Varying a nanobody against a Vagococcus PTS subunit IIB

The target is subunit IIB of a PTS sugar transporter from Vagococcus, and the sequence used may represent just one domain of the protein.

Target sequence: MYRIMLACAGGMSTSLLATSMRKAGDEMGIEMTVAAMPVGNVAAVREDIDILLIGPQVRYQIEQVKKIYQELPVTVQVIDSLDYGRMLGEKVLKQALETYKLERGRD

The site on the target spans Arg59 through Leu72, a strand carrying Val76, Gln77 and Val78, a helix with Lys94, Gln95, Glu98, Thr99, Leu102 and Glu103, and the tail ending in Arg106 and Asp107. The binder is a nanobody of 117 residues, numbered sequentially along its chain rather than by an antibody scheme.

Starting design: QVQLQESGGGLVEAGGSLRLSCLGSGLISSILRVGWFRQAPGKEREFVASIDWDTGFANYADSVKGRFTISRDNAKNTVYLQMSSLKPEDTAVYYCAGLDKDAEKVWGQGTQVTVSS

Computed backbone of the complex, before any changes:
């Protein structure tokens, strides 16, 4: 079970990417959830997620995110801007899951 | 075609320090994250630390928090693991691994760290 949060500026692109990721996860047989929120709200969910994906448009806030998440068992990653703009949900999902596995003792 | 090469291992007394290096070559621009792992004889390989190549966001295993620091130098294509307050249970072969943009892993050859009591 993977609990994934997208932290973005908001809007249709975020919703479409989340939908694309859910579709890819279903097709791959992966038990997961994908939700989205404005980056300003990330402190509220810090212990309820496994993976935090930062939208490229709010990348400049990564230092604030580090202050909140540095000591938490959460994989934090910035989404590549082309992958975000192209709604490449499968690619974004695979990168996120493999990073999480790398950090949580699966090689 | 990314290649990783570890260096800096050796024999050190308990309480001592070592700095490991992981030098990347080839298509290094494709690497998203670099991690350090270790494997003691008869045990499974375990995660030690990782760093996001782009942002510098770091993660640590609980067993090494406060003692080990991971860092990177993008200009030198190198990731470092500064190990301090070393204990005999830190004895292992240390490997660096990279995760690329296609979610594929690449592993270095390993470097031995031995901590004597």
């Amino acid at each position: 079970m993977y609990r994934i949060m997208l932290a973005c500026a908001g809007g249709m692109s975020t919703s479409l990417l989340a939908t694309s990721m859910r579709k890819a996860g279903d097709e791959m047989g992966i038990e997961m959830t994908v939700a989205a929120m404005p980056v300003g709200n990330v402190a509220a969910v810090r212990e309820d997620i496994d993976i935090l994906l930062i939208g490229p448009q709010v990348r400049y806030q990564i230092e604030q995110v580090k202050k909140i998440y540095q000591e938490l068992p959460v994989t934090v990653q910035v989404i590549d801007s082309l992958d975000y703009g192209r709604m490449l949900g499968e690619k974004v999902l695979k990168q996120a899951l493999e990073t999480y596995k790398l950090e949580r003792g699966r090689d | 075609q990314v290649q990783l090469q570890e260096s800096g291992g050796g024999l050190v007394e308990a309480g001592g320090s070592l700095r490991l290096s992981c030098l990347g070559s080839g298509l290094i621009s494709s690497i998203l994250r670099v991690g350090w792992f270790r494997q003691a004889p008869g045990k499974e390989r375990e995660f030690v630390a990782s760093i996001d190549w782009d942002t510098g966001f770091a993660n640590y295993a609980d067993s090494v928090k406060g003692r080990f620091t991971i860092s990177r130098d993008n200009a030198k294509n190198t990731v470092y693991l500064q190990m301090s307050s070393l204990k005999p249970e830190d004895t292992a072969v240390y490997y660096c691994a990279g995760l690329d943009k296609d979610a594929e892993k690449v592993w270095g050859q390993g470097t031995q760290v031995t901590v004597s009591s």

All structures and outcomes here are computed predictions, and none has been tested experimentally. Each variant is built on and compared with the reference, the best design up to that point, beginning with the starting design.

Arg33→Lys/Ser50→Ala/Leu99→Ala is predicted to bind much worse. In the reference, binder Arg33 in CDR1 forms a salt bridge with target Glu103 and a hydrogen bond to the backbone of target Val76. Ser50 in CDR2 hydrogen-bonds to the same glutamate, and Leu99 in CDR3 lies against target Glu98 and Thr99. The variant cannot be placed on the target with confidence. The alanines remove a hydroxyl and a nonpolar surface, but the blame cannot be divided among the three changes.

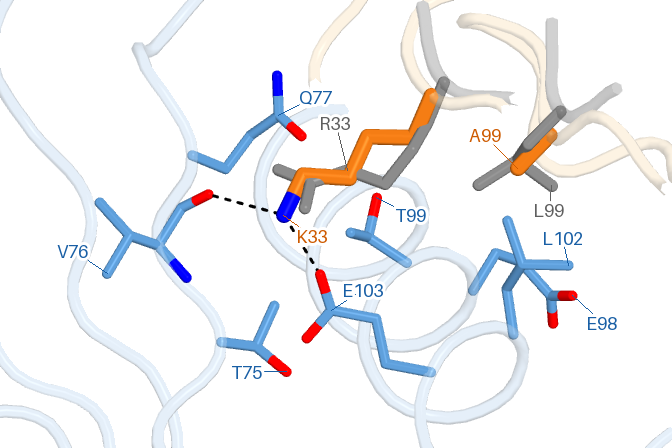
Arg33→Lys and Leu99→Ala near target Val76, Glu98, Thr99 and Glu103, with old side chains in gray, new ones in orange and target residues in blue. The close-ups each come from a single predicted structure, whose polar contacts are dashed; some don't hold up in repeat predictions, and the text doesn't count them.

With Lys105→Arg in CDR3, predicted binding is improved. The lysine rests against target Leu102, and the arginine keeps that contact while adding a hydrogen bond to the backbone of target Arg106. Its longer reach and extra hydrogen-bond donors probably suit the end of the helix. This variant becomes the reference.

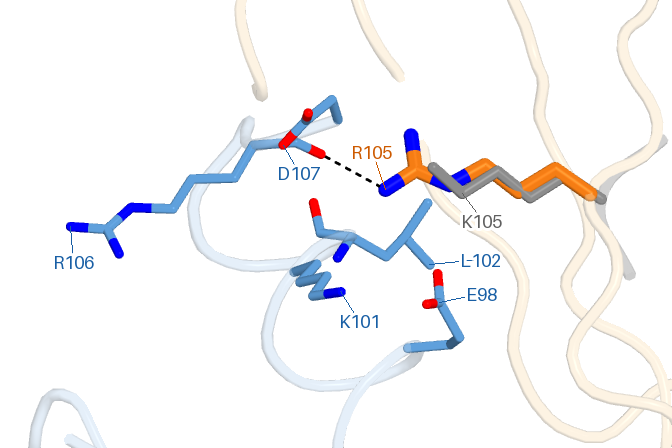
Lys105→Arg beside target Leu102, Arg106 and Asp107.

Arg105→Tyr underperforms badly in silico. The tyrosine still meets target Leu102, but trades the bond to Arg106 for hydrogen bonds to the side chain and backbone of target Glu98. Binder Asn59 also gains a hydrogen bond to target Arg104. These additions do not compensate, which suggests that the positive charge or the link to the tail matters more. Arg105 stays.

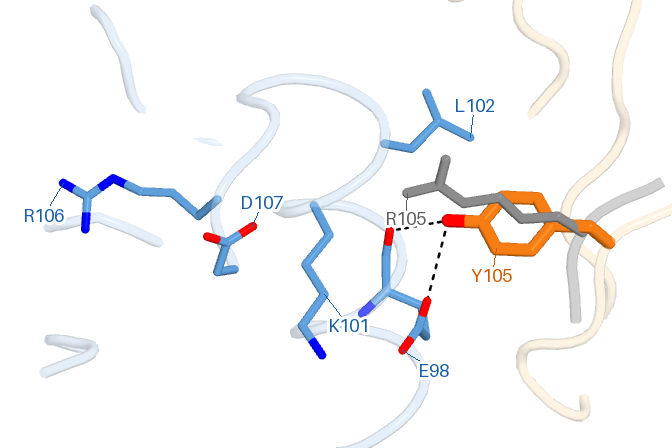
Arg105→Tyr among target Glu98, Leu102 and Arg106.

Arg33→Lys on its own is predicted to bind worse. Lysine preserves the bond to target Val76, the contact with Thr99 and the salt bridge with Glu103, though it no longer lies against that glutamate. Elsewhere, new polar contacts form with target Gln77, Arg104 and Arg106, while binder Arg105 loses its backbone hydrogen bond. This mixed exchange offers no clear explanation, and the change is dropped.

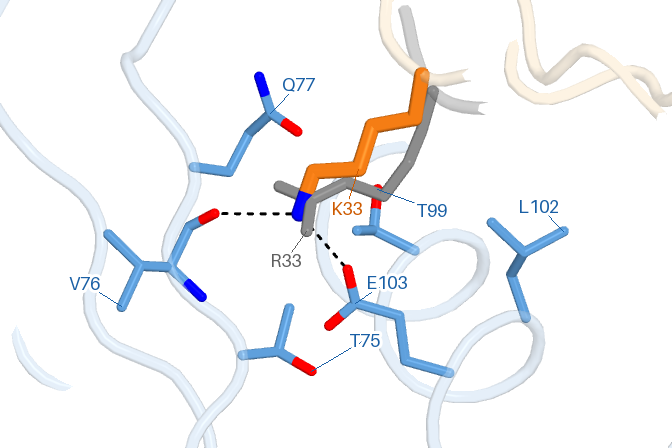
Arg33→Lys near target Val76, Thr99 and Glu103.

For Ala103→Val in CDR3, the predicted effect is positive. Alanine touches target Lys94 and Glu98, and valine reaches Gln95 as well. These polar helix residues have nonpolar stems, which two extra methyl groups plausibly cover better. Binder Arg33 loses its close packing with target Glu103 but keeps the salt bridge. Val103 joins Arg105 in the reference.

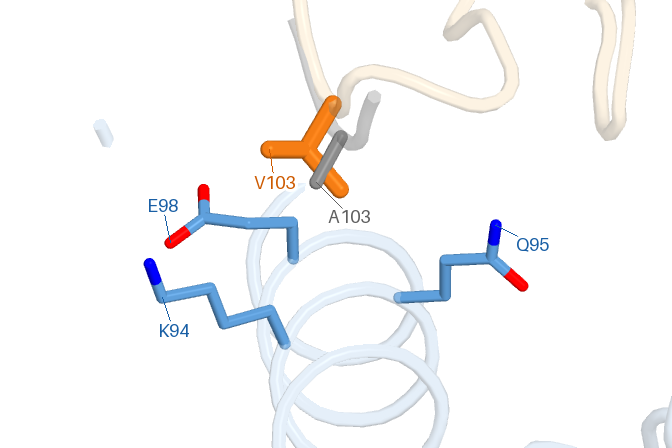
Ala103→Val against target Lys94, Gln95 and Glu98.

Gly56→Ser in CDR2 leaves predicted binding essentially unchanged. Both residues only graze target Lys66, so the added hydroxyl seems to have little to gain or disturb. The reference keeps its glycine.

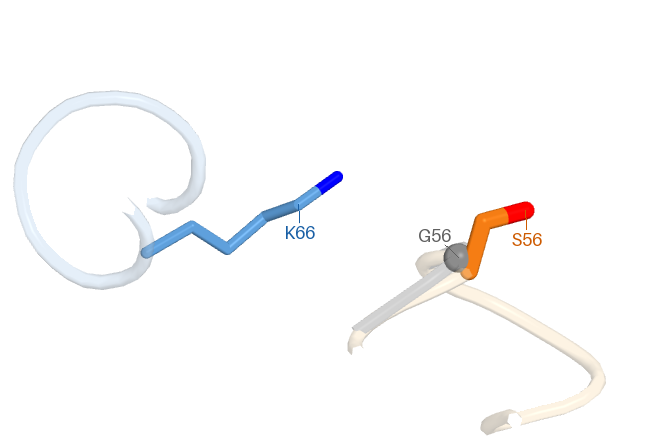
Gly56→Ser next to target Lys66.

Predicted binding is sharply reduced by Asp54→Gln/Thr55→Val/Arg105→Pro. In CDR2, neutral Gln54 loses the aspartate's salt bridge with target Arg59, and Val55 stays on target Ile62 but lacks the backbone hydrogen bond to Lys66. Pro105 hardly reaches target Leu102 and makes no bond to Arg106. A few contacts appear elsewhere, including a salt bridge from binder Lys65 to target Glu71. With three polar links gone together, no single change can be held responsible, and none is kept.

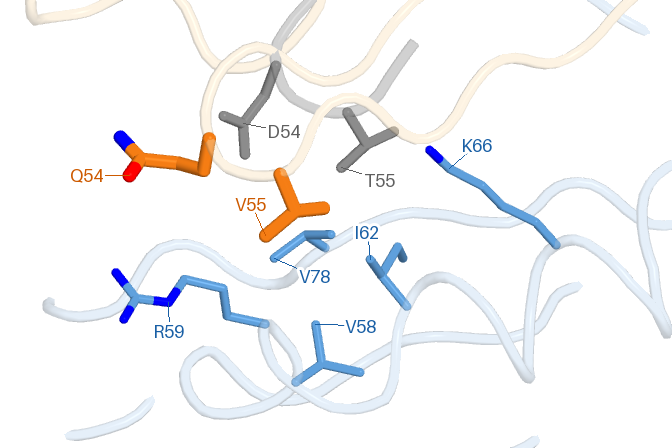
Thr55→Val and Asp54→Gln near target Arg59, Ile62 and Lys66.

Asp52→Met in CDR2 is predicted to bind far worse. The aspartate only brushes target Val76 and Gln77, whereas methionine settles against both and against Val78. Binder Arg33 gains a hydrogen bond to Gln77, and binder Phe57 exchanges target Gln70 for Ile62. The fuller contact does not explain the result. Possibly methionine crowds Arg33, or removes a negative charge that steadied it. The change is set aside.

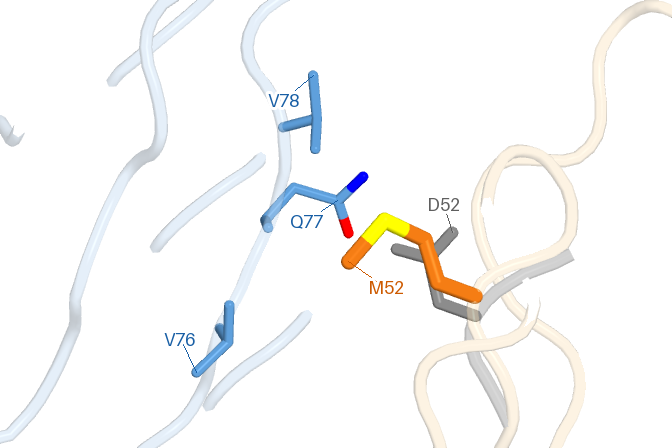
Asp52→Met along target Val76, Gln77 and Val78.

Arg33→Asn has a strongly negative predicted effect. In the current reference, the arginine lies on target Thr99 and Leu102 while bonding to Val76 and Glu103. With asparagine, no reliable binding arrangement emerges. A short, polar, neutral side chain probably supplies neither the long-range bonds nor a nonpolar surface to replace them, and the reference stands.

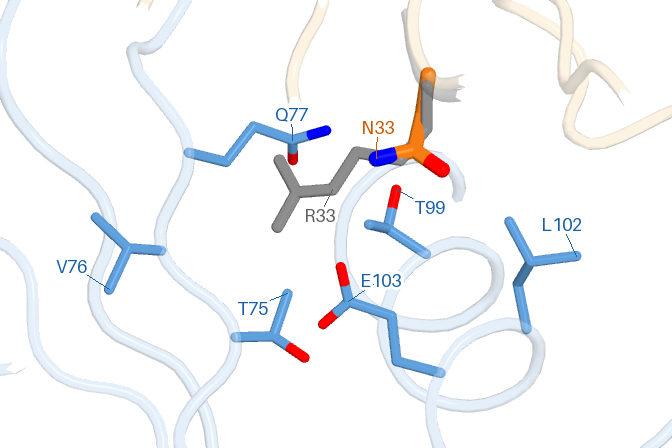
Arg33→Asn laid onto the earlier design's pose, near target Val76, Thr99, Leu102 and Glu103.

Ile28→Phe in CDR1 performs about the same in silico. Neither side chain makes lasting contact with the target, so the ring apparently has no surface to use. Ile28 is retained.

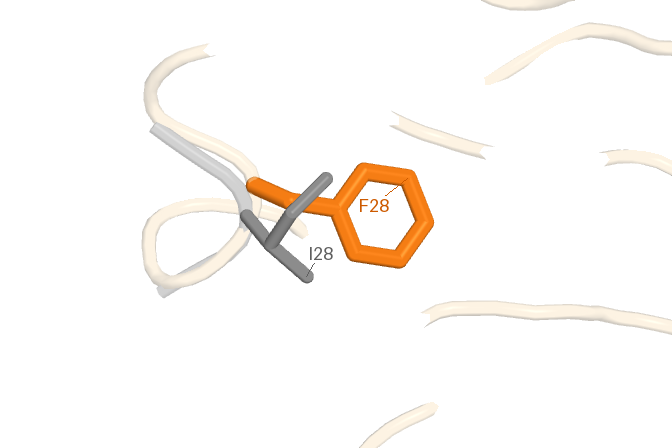
Ile28→Phe, with no target residue close enough to be drawn.

Asp54→Tyr/Phe57→Tyr/Lys101→Asn is predicted to bind much worse. Tyr54 gives up the salt bridge and merely grazes target Arg59. In the reference, Phe57 of CDR2 sits among target Lys66, Tyr69, Gln70 and Val76; the tyrosine loses Tyr69 and Gln70 and picks up Ile62. Binder Thr55 also loses its backbone bond to Lys66. In CDR3, Asn101 keeps the lysine's hydrogen bond to target Gln95, which uses the backbone. The contacts point toward CDR2 as the trouble without isolating a change, and all three are discarded.

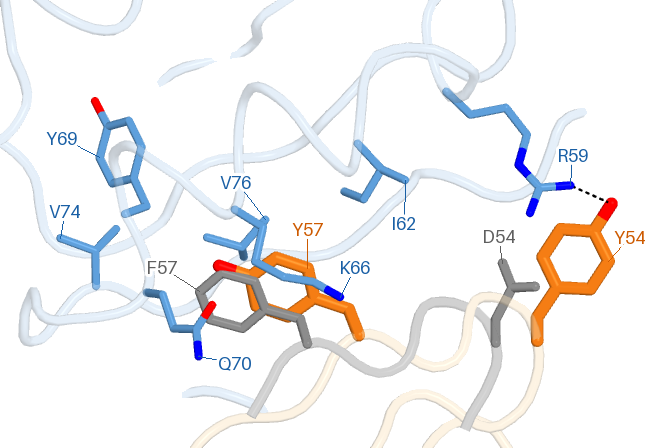
Phe57→Tyr and Asp54→Tyr near target Arg59, Ile62, Lys66, Tyr69, Gln70 and Val76.

With Phe57→Thr, predicted binding is greatly reduced. Threonine makes only glancing contact with target Lys66 and Val76 and misses Tyr69 and Gln70. It is likely too small to fill the space the phenyl ring occupies between helix and strand. Phe57 remains.

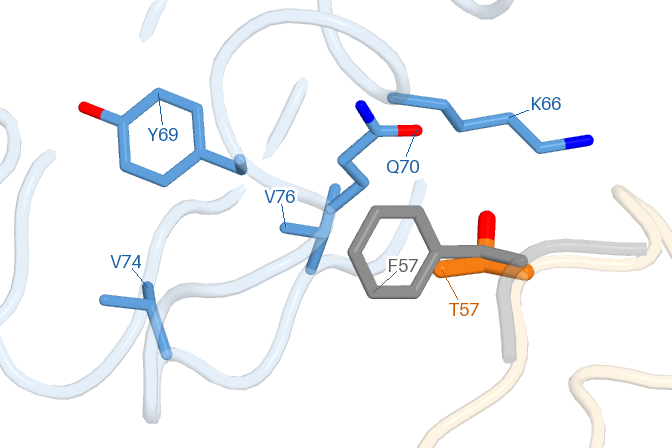
Phe57→Thr among target Lys66, Tyr69, Gln70 and Val76.

Arg105→Met underperforms by a wide margin in silico. Methionine maintains the contact with target Leu102 but cannot donate the hydrogen bond to Arg106, and small gains elsewhere around target Glu103 do not make up for it. As with tyrosine, covering Leu102 appears insufficient without the charged tip. The arginine is kept.

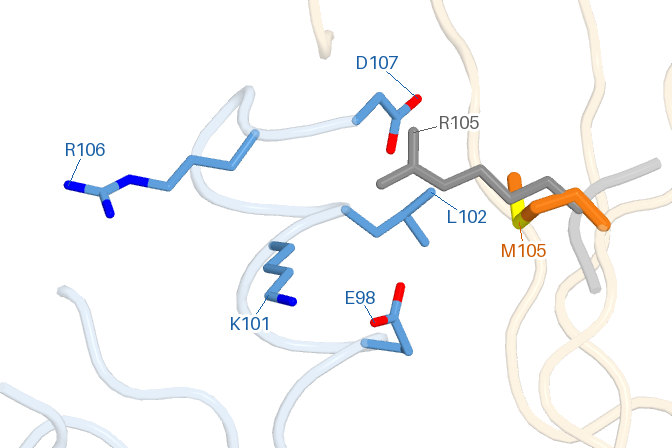
Arg105→Met beside target Leu102, Arg106 and Asp107.

Arg33→Val/Asp52→Met/Thr55→Ile outperforms the reference in silico. Val33 keeps the contacts with target Thr99 and Leu102 but surrenders the Val76 hydrogen bond and the Glu103 salt bridge. Met52 now lies on target Gln77 and Thr99. Ile55 retains the Ile62 contact and the backbone bond to Lys66, and extends onto Val76 and Val78. Binder Asn59 gains a hydrogen bond to target Glu103. Since Met52 was unfavorable beside Arg33, the smaller valine may give it room, letting a nonpolar patch replace two charged residues. No change can be credited alone, and all three enter the reference.

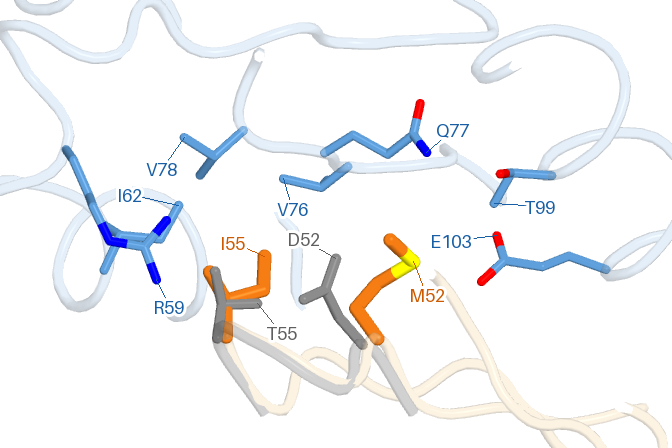
Thr55→Ile and Asp52→Met near target Ile62, Val76, Gln77, Val78 and Thr99.

The predicted effect of Ser50→Leu/Phe57→Ile/Arg105→Lys is strongly negative. The variant yields no trustworthy placement, so only its losses can be inferred. Leucine cannot make the serine's hydrogen bond to target Glu103, and isoleucine lacks the flat ring that sat among Lys66, Tyr69, Gln70 and Val76. Lysine undoes an earlier gain, at a position where arginine now also forms a salt bridge with target Asp107. The reference is unchanged.

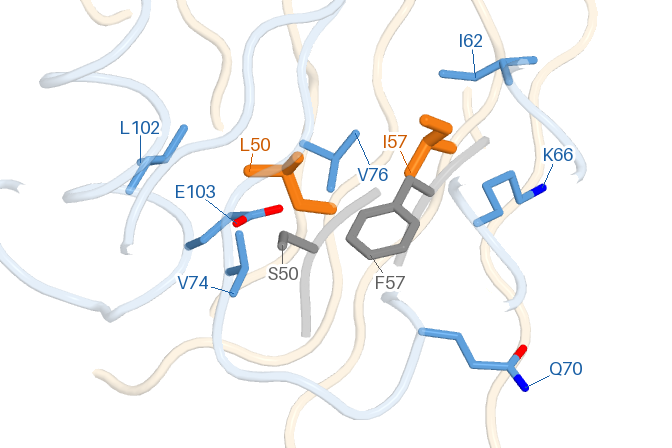
Phe57→Ile and Ser50→Leu near target Lys66, Gln70, Val76 and Glu103.

Val33→Phe is predicted to bind far worse. Valine fits against target Thr99 and Leu102, while the phenylalanine variant finds no dependable position on the target. A rigid, bulky ring may overfill the space beside binder Met52, so nonpolar character alone seems not to suffice. Val33 stays.

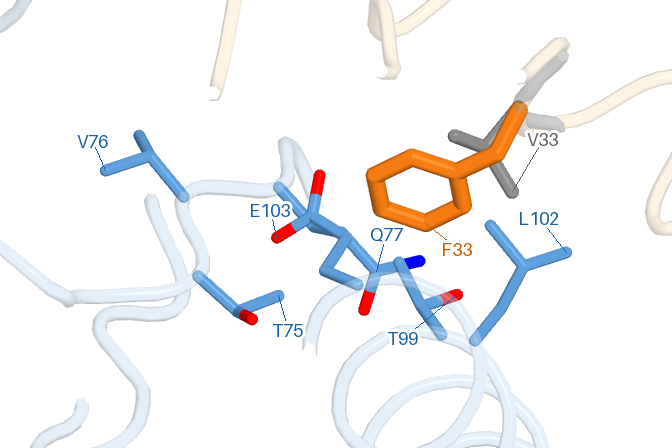
Val33→Phe laid onto the earlier design's pose, near target Thr99, Leu102 and Glu103.

The best design overall carries Arg33→Val/Asp52→Met/Thr55→Ile/Ala103→Val/Lys105→Arg. It is predicted to bind far better than the starting design, and its interface is modelled with confidence.

Final design: QVQLQESGGGLVEAGGSLRLSCLGSGLISSILVVGWFRQAPGKEREFVASIMWDIGFANYADSVKGRFTISRDNAKNTVYLQMSSLKPEDTAVYYCAGLDKDVERVWGQGTQVTVSS

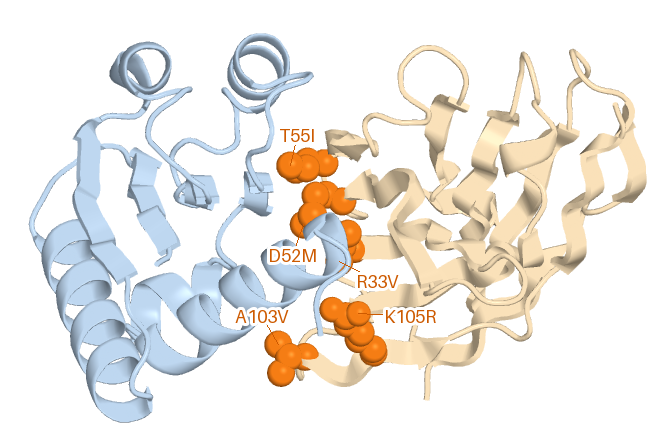
The final complex, with the target in pale blue, the binder in pale orange and the side chains that differ from the start as orange spheres.

The predictions favor a binder that covers the target's strand and neighboring helices with well-fitted nonpolar side chains. Binder Phe57 fills the space by target Lys66, Tyr69, Gln70 and Val76. Binder Val33, Met52 and Ile55, favored as a set, span target Ile62, Val76 through Val78, Thr99 and Leu102. Binder Val103 improves on alanine against target Lys94, Gln95 and Glu98. Binder Leu32, Phe37, Phe47 and Leu99 also line that helix, though none was varied alone.

Among polar contacts, the predictions most clearly favor arginine at binder position 105, lying over target Leu102 and reaching Arg106 and Asp107. The best design also pairs binder Asp54 with target Arg59 and binder Ser50 and Asn59 with target Glu103. Replacements at 50 and 54 fared poorly, but only alongside other changes.

The predictions argue against an uncharged residue at binder position 105, a small one at 57, asparagine or a bulky ring at 33, and Met52 introduced alone beside Arg33. The changes tried at 28 and 56 make little predicted difference, and added contacts help only when they suit the neighboring residues.